# Fitting a minibinder to the loops of a bacterial cupin

How does a small protein cover a surface where greasy side chains, positive charges and exposed backbone lie side by side? That is the problem posed by this site, built mostly from loops, on a bacterial cupin type-2 domain-containing protein.

Target sequence: MSESQLDVVKGRNFSGAQVGALADLHRYQFFHPLGKGRGFPGKLFLKEALGMNGMEVSLNKLPAGQGVPFYHQHKLHEELYIFLQGRGQFQVDDQVIDVHEGTVIRVAPDGVRTWRNHSQEDLYYIVIQAMAGSMEATAIDDGMVCPEKVSWPA

Starting minibinder, 73 residues: MIKLKLTADETIDLFIDIADNKLDVEEVTIRSSDGDVLTLDKEDGFNQNLIIAVFMFIEKNPGDVKFDVEVKQ

Backbone model:
Amino acid sequence: MSESQLDVVKGRNFSGAQVGALADLHRYQFFHPLGKGRGFPGKLFLKEALGMNGMEVSLNKLPAGQGVPFYHQHKLHEELYIFLQGRGQFQVDDQVIDVHEGTVIRVAPDGVRTWRNHSQEDLYYIVIQAMAGSMEATAIDDGMVCPEKVSWPA
Amino acid sequence: MIKLKLTADETIDLFIDIADNKLDVEEVTIRSSDGDVLTLDKEDGFNQNLIIAVFMFIEKNPGDVKFDVEVKQ
């Protein structure tokens, strides 16, 4: 069961959508293949919705007093956690890090991690995952200037 | 203590019922045929993250037709 929760505007080389304010994130649901059509609110994945193939990105809400009740790691992907609002704790390989607005944490695939919101407010964060090593080569200048002069409508 | 042998689907249904507060349980343990174990209890908070943990456990053990599930009330 996979229905788009986003109105996606697509062109040949782009896709975009309005996800709304962080406070409205509870309106989005995550659907797992094993979940029998049950939605899990407060988590929005962007890869499928936007047709990405270089990374997965999720927007996340962890309600007050809740935590992730398991440790996990990845086989291939590194993850970047970007904390936007609220406070909590992040644990990786027996290191505990306080998190809040502006905290960023990169976790290698082998990093054994979990996190919790031990506060009385919701915790909001972005998780980005991509193949470890995909940005390793700095020998190639990937950006190219195009010849057209920039023009904006009036 | 209740001991059950459940398929993956039945295990998912159980944990959904727990997360929806339809069952009052203190602790649940899932064991695979290869000896993998997942134990979740009331202190972890029976919420949506618990169900996701169950999905990951089932996916790690794709050869199991049934799991040993112990429920402590």

One target loop presents H32, L34 and F40 around the basic residues K36 and R38. A second stretch, from Q66 to H72, includes the rings of P69 and F70. The binder meets them with two helices, a strand and a loop. All structures and binding effects here come from computation, not experiment.

## Helix 1 and the contacts around target P69 and F70

The first variant carries I12E in binder helix 1. Predicted verdict: a large loss. The original isoleucine only grazes target L34 and K36, and with glutamate the model finds no reliable placement. A charge may be costly beside the nonpolar L34, or may disturb the binder's own packing. The starting design remains the running best.

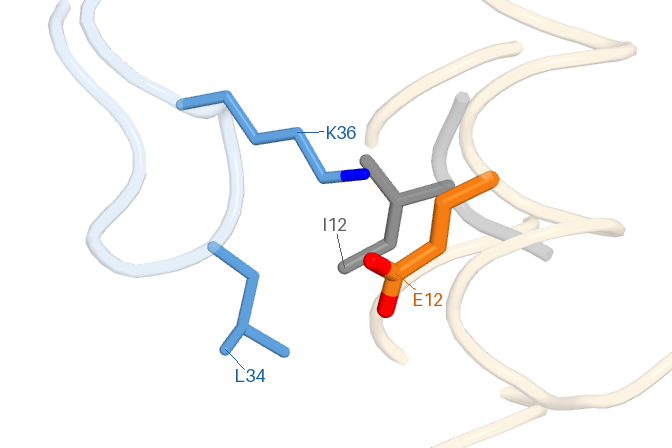
I12E near target L34 and K36, with the old side chain gray, the new one orange and target residues blue. Only one of the repeated predictions is pictured each time, with dashes for its possible hydrogen bonds; the text follows the consensus of the predictions, so the two can differ.

In this binder, A19V and D44N together boost predicted binding. In helix 1, V19 brushes target R38, where alanine has no lasting contact. Loop residue 44 rests against target P69 either way, while binder N47 gains a hydrogen bond to the backbone of target G67. This variant cannot separate the two swaps, and both enter the running best.

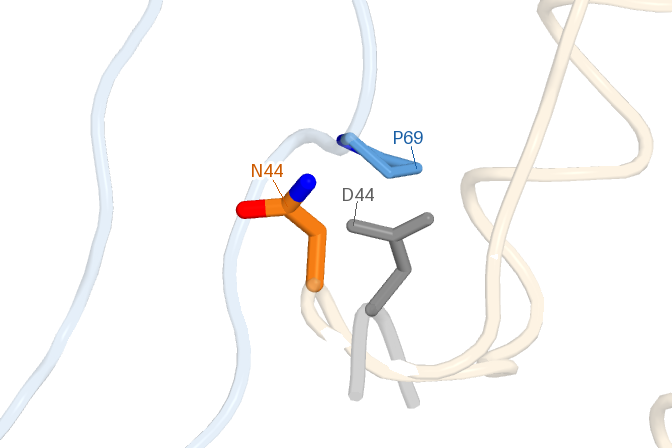
D44N beside target P69.

All told, the N49I variant is predicted to bind about as well as the running best. In helix 2, N49 hydrogen-bonds to the backbone of target G67 and touches P69, whereas isoleucine leans on target V68. Nonpolar contact may roughly repay the lost hydrogen bond. N49 stays.

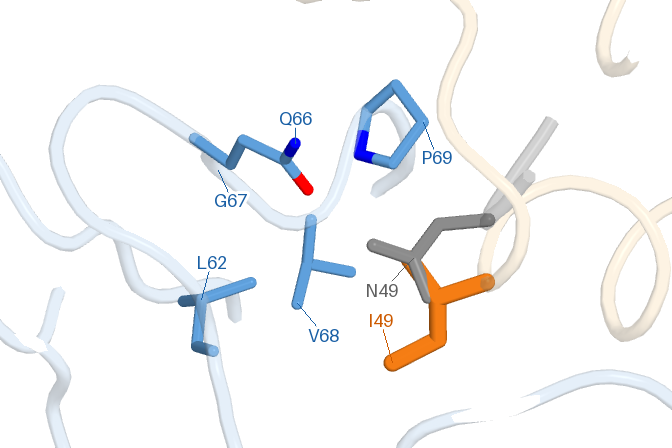
N49I with target L62, Q66, G67, V68 and P69.

Next comes G45W in the binder loop. Predicted verdict: a loss. Glycine sits just within reach of target P69, but tryptophan finds no stable partner. Binder F46 gains a backbone hydrogen bond to target Q66, while binder I58 loses target L34. The bulky ring may reshape a loop that relies on glycine's flexibility, shifting the wider fit. G45 is kept.

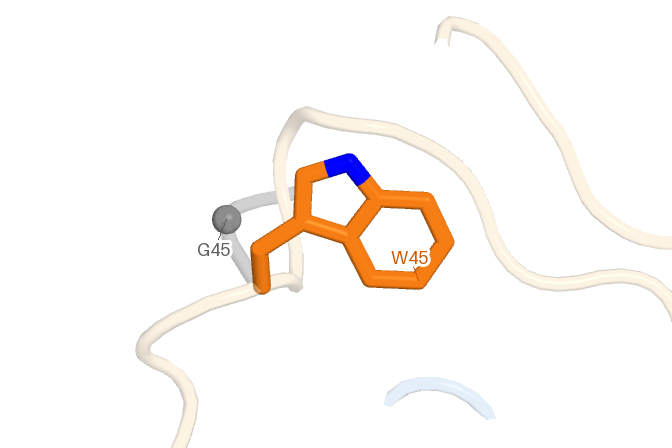
G45W, with the old binder overlaid on the new pose and no target residue near enough to draw.

In this binder, A53G improves modelled binding. Alanine in helix 2 presses against target F70, while glycine hardly reaches it. Since glycine usually destabilizes helices and here reduces contact, the contacts alone do not explain the gain. Perhaps removing the methyl group gives the ring room to settle. G53 joins the running best.

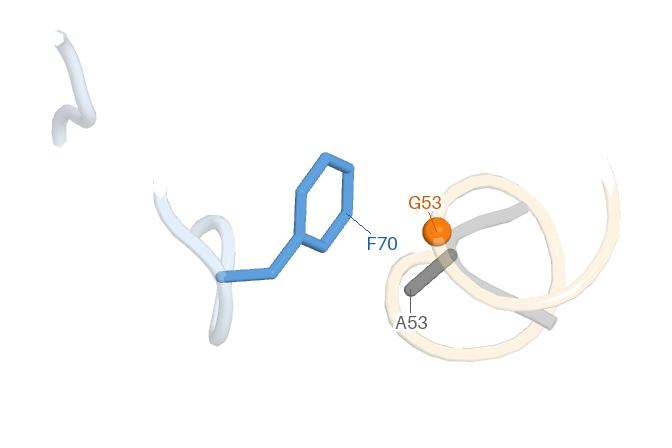
A53G beside target F70.

Overall, the N47D variant shows little change in predicted binding. Both versions of this loop residue touch target Q66 and hydrogen-bond to the G67 backbone, plausibly because they share a shape and an oxygen that can accept the bond. Elsewhere, binder I51 gains contact with target R38 as binder I52 loses target F70. N47 is retained.

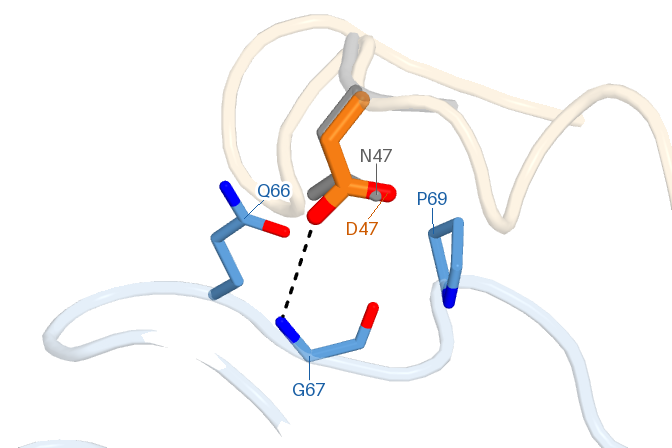
N47D with target Q66, G67 and P69.

## Helix 2 against the target's H32–F40 loop

The next swap is E59I, near the end of helix 2. Predicted verdict: neutral. Glutamate hydrogen-bonds to target H32 and lies against L34, and isoleucine keeps only the L34 contact. The bond may be worth little in competition with water, or a new one between binder Q48 and target R38 may compensate. E59 stays.

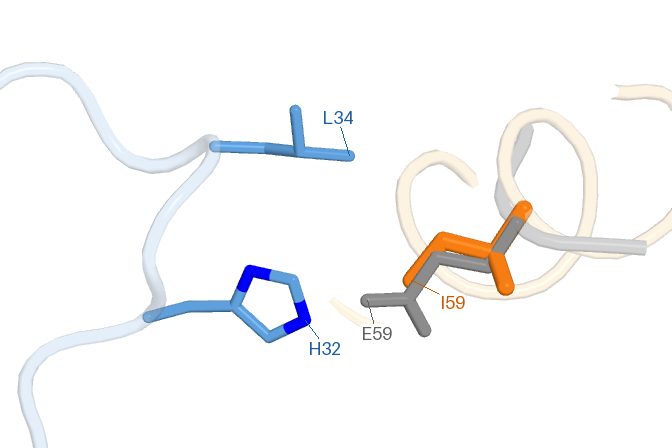
E59I near target H32 and L34.

In this binder, F55M leaves expected binding essentially unchanged. Phenylalanine nestles among target H32, L34, G35 and F40, and methionine reaches all of these except G35. A flexible hydrophobic chain can apparently stand in for the ring, though contacts also shift along both binder helices. F55 is kept.

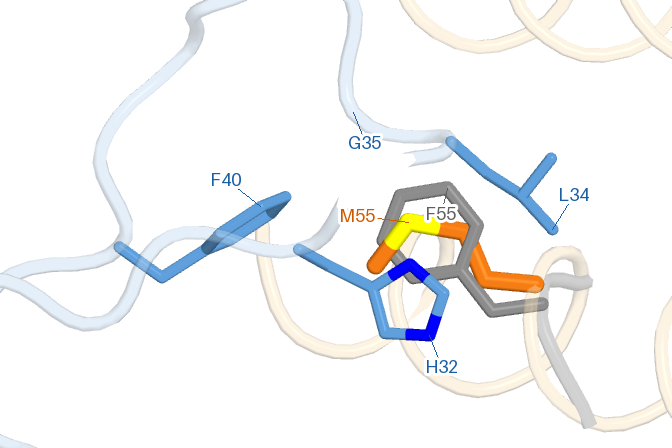
F55M among target H32, L34, G35 and F40.

All told, the I51R variant is predicted to bind the target more strongly. Isoleucine contacts target F40. Arginine preserves that contact, lies along target R38 and hydrogen-bonds to the backbone of G35 and R38. Binder D9 also gains a salt bridge to target K36.

Arginine combines a nonpolar stem with a tip that donates hydrogen bonds, a useful pairing where a ring adjoins exposed backbone. These interactions seem to outweigh repulsion from the nearby positive charge of R38. R51 enters the running best.

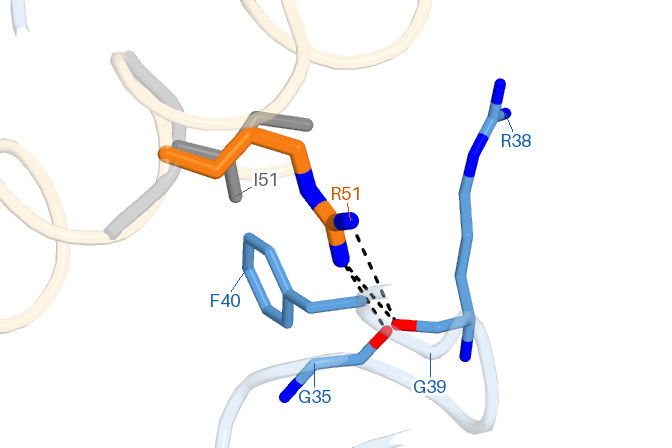
I51R with target G35, R38, G39 and F40.

R51E then reverses the charge at this position. Predicted verdict: neutral. Glutamate gives up the backbone hydrogen bonds but forms a salt bridge with target R38, still lying against R38 and F40. Binder Q48 adds a hydrogen bond to the backbone of target G39. The likely requirement is a long side chain whose polar tip finds a partner, with either charge able to serve. R51 stays.

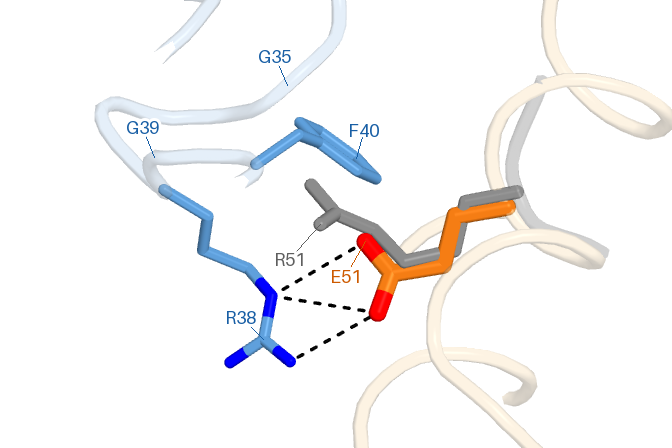
R51E with target G35, R38, G39 and F40.

## Helix 1 and the binder loop

In this binder, D20P sharply reduces predicted binding. Aspartate in helix 1 forms a salt bridge with target R38, whereas proline makes no sustained target contact. Binder D17 takes up a bridge to R38, but binder R51 loses its bonds to the target backbone. Proline lacks the amide hydrogen used in helical bonding, so distortion may matter as well as the missing charge. D20 is retained.

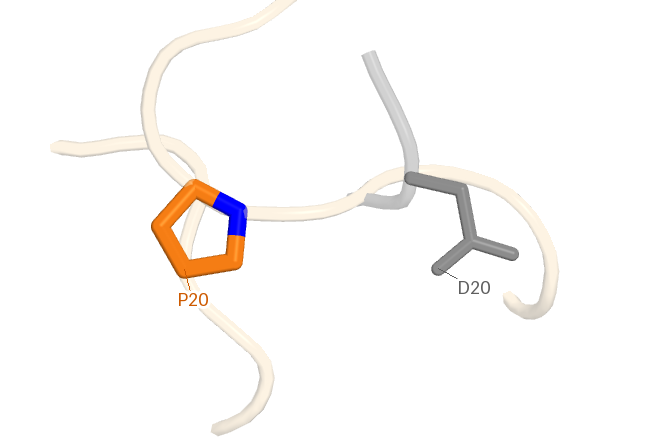
D20P, with the old binder overlaid on the new pose and no target residue near enough to draw.

Overall, the N44D variant is expected to bind more weakly. This reversal leaves V19 in place, so it isolates position 44 and suggests that asparagine contributes to the earlier paired gain. Both side chains touch target P69, leaving the difference unexplained by contacts. A neutral amide may simply cost less than a carboxylate to shield from water against that ring. N44 stays.

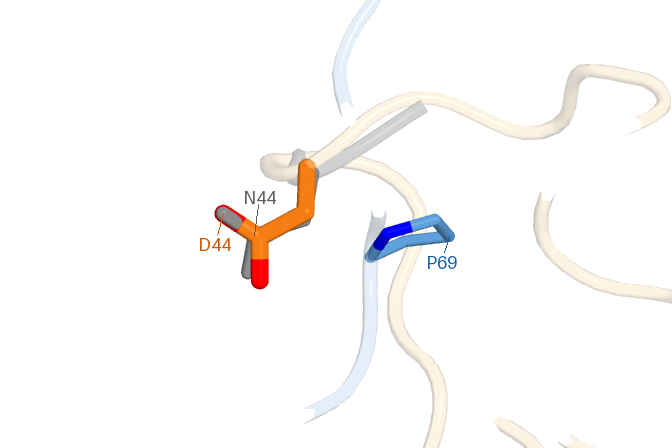
N44D beside target P69.

D9N and I12R come together in helix 1. Predicted verdict: a large loss. At position 9, the salt bridge to target K36 becomes a hydrogen bond. Residue 12 leaves K36 to lie against target L34 and bond to its backbone. Neither swap can be blamed alone, although the result agrees with I12E in suggesting that position 12 tolerates charge poorly. Both are dropped.

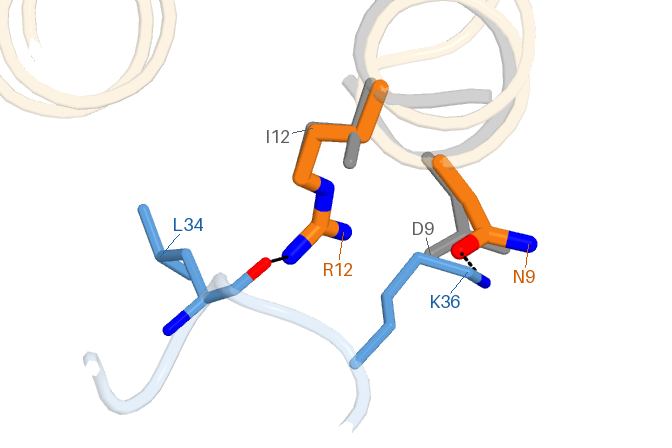
I12R and D9N near target L34 and K36.

## Side chains along the two helices

In this binder, F55Y makes little difference to computed binding. Tyrosine keeps the contacts with target H32, L34 and G35 but loses F40. Binder R51 trades a backbone hydrogen bond at target G35 for one at G39, and binder N49 loses its bond to target G67. Taken with F55M, this suggests that largely nonpolar bulk matters more here than exact shape. F55 remains.

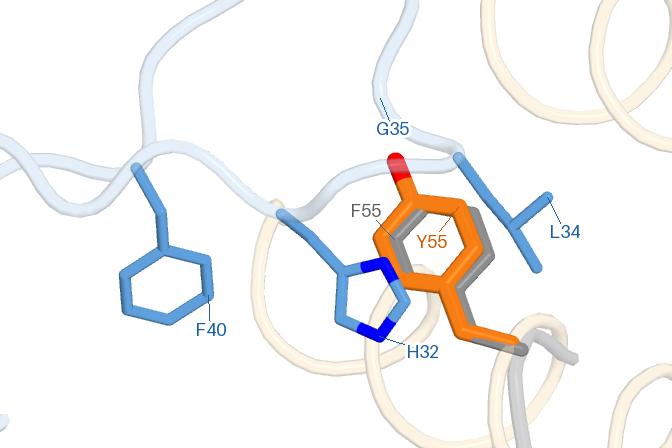
F55Y among target H32, L34, G35 and F40.

All told, the variant with R51V and M56P is predicted to bind far more weakly. Valine keeps target F40 but loses arginine's hydrogen bonds and its R38 contact. Proline gives up methionine's contacts with target F70 and H72, and may kink helix 2. Either swap could be costly, and their shares cannot be separated. Neither is carried forward.

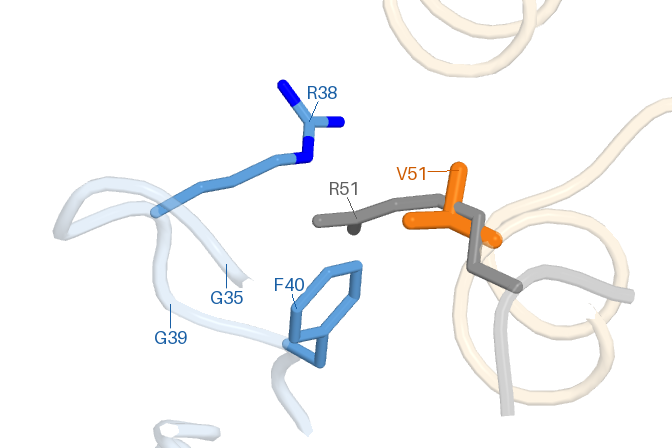
R51V with target G35, R38, G39 and F40.

Next is T11V in helix 1. Predicted verdict: neutral. Neither side chain consistently meets the target, although neighboring I12 gains contact with target L34. Replacing a hydroxyl with a methyl preserves the branched shape and probably alters little that the target encounters. T11 stays.

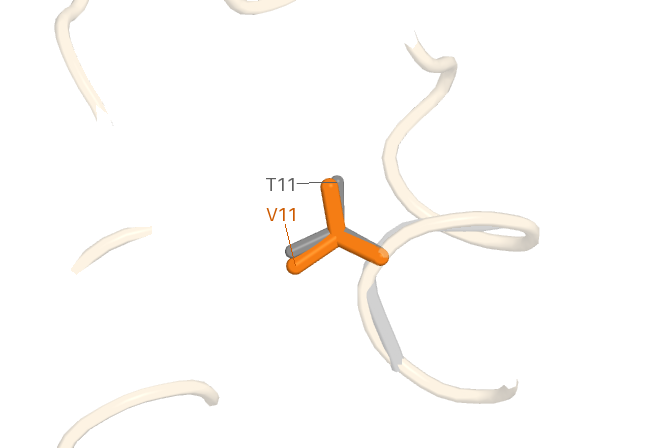
T11V, with no target residue near enough to draw.

## What this target wants from a binder

The best design overall carries A19V, D44N, I51R and A53G. Its predicted binding is far better than that of the start, and its interface is modelled with confidence.

Final sequence: MIKLKLTADETIDLFIDIVDNKLDVEEVTIRSSDGDVLTLDKENGFNQNLRIGVFMFIEKNPGDVKFDVEVKQ

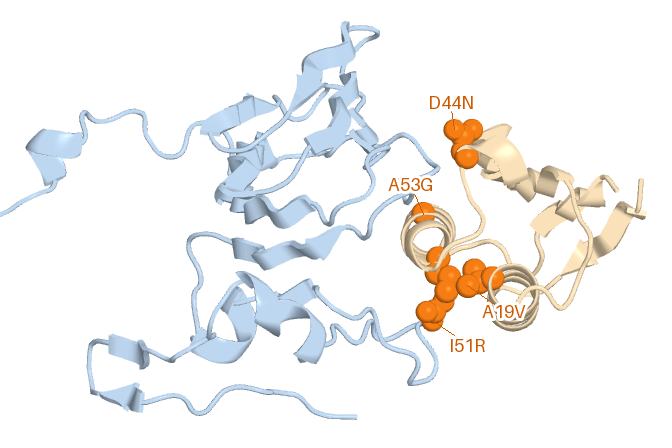
The whole final complex, with the target pale blue, the binder pale orange and side chains that differ from the start as orange spheres.

Along binder helix 1, the predictions favor acidic residues facing the target's positive charges: D9 and D13 for K36, and D20 for R38. Among them, position 12 fares best as the nonpolar isoleucine.

In helix 2, binder I52, F55 and M56 supply hydrophobic cover for target L34, F40 and F70, with methionine or tyrosine also accepted at 55. The predictions prefer glycine to alanine at 53. At 51 they favor a long, polar-tipped side chain that touches target F40 while bonding to the R38 loop.

The binder loop does best with neutral asparagine at 44 against target P69, glycine at 45, and asparagine or aspartate at 47 for the target G67 backbone. The hydrogen bonds from binder positions 49 and 59 each appear replaceable.

The predictions argue against charge at binder position 12, aspartate at 44, tryptophan at 45 and proline in the contacting helices, though the evidence against proline in helix 2 comes only from a paired swap.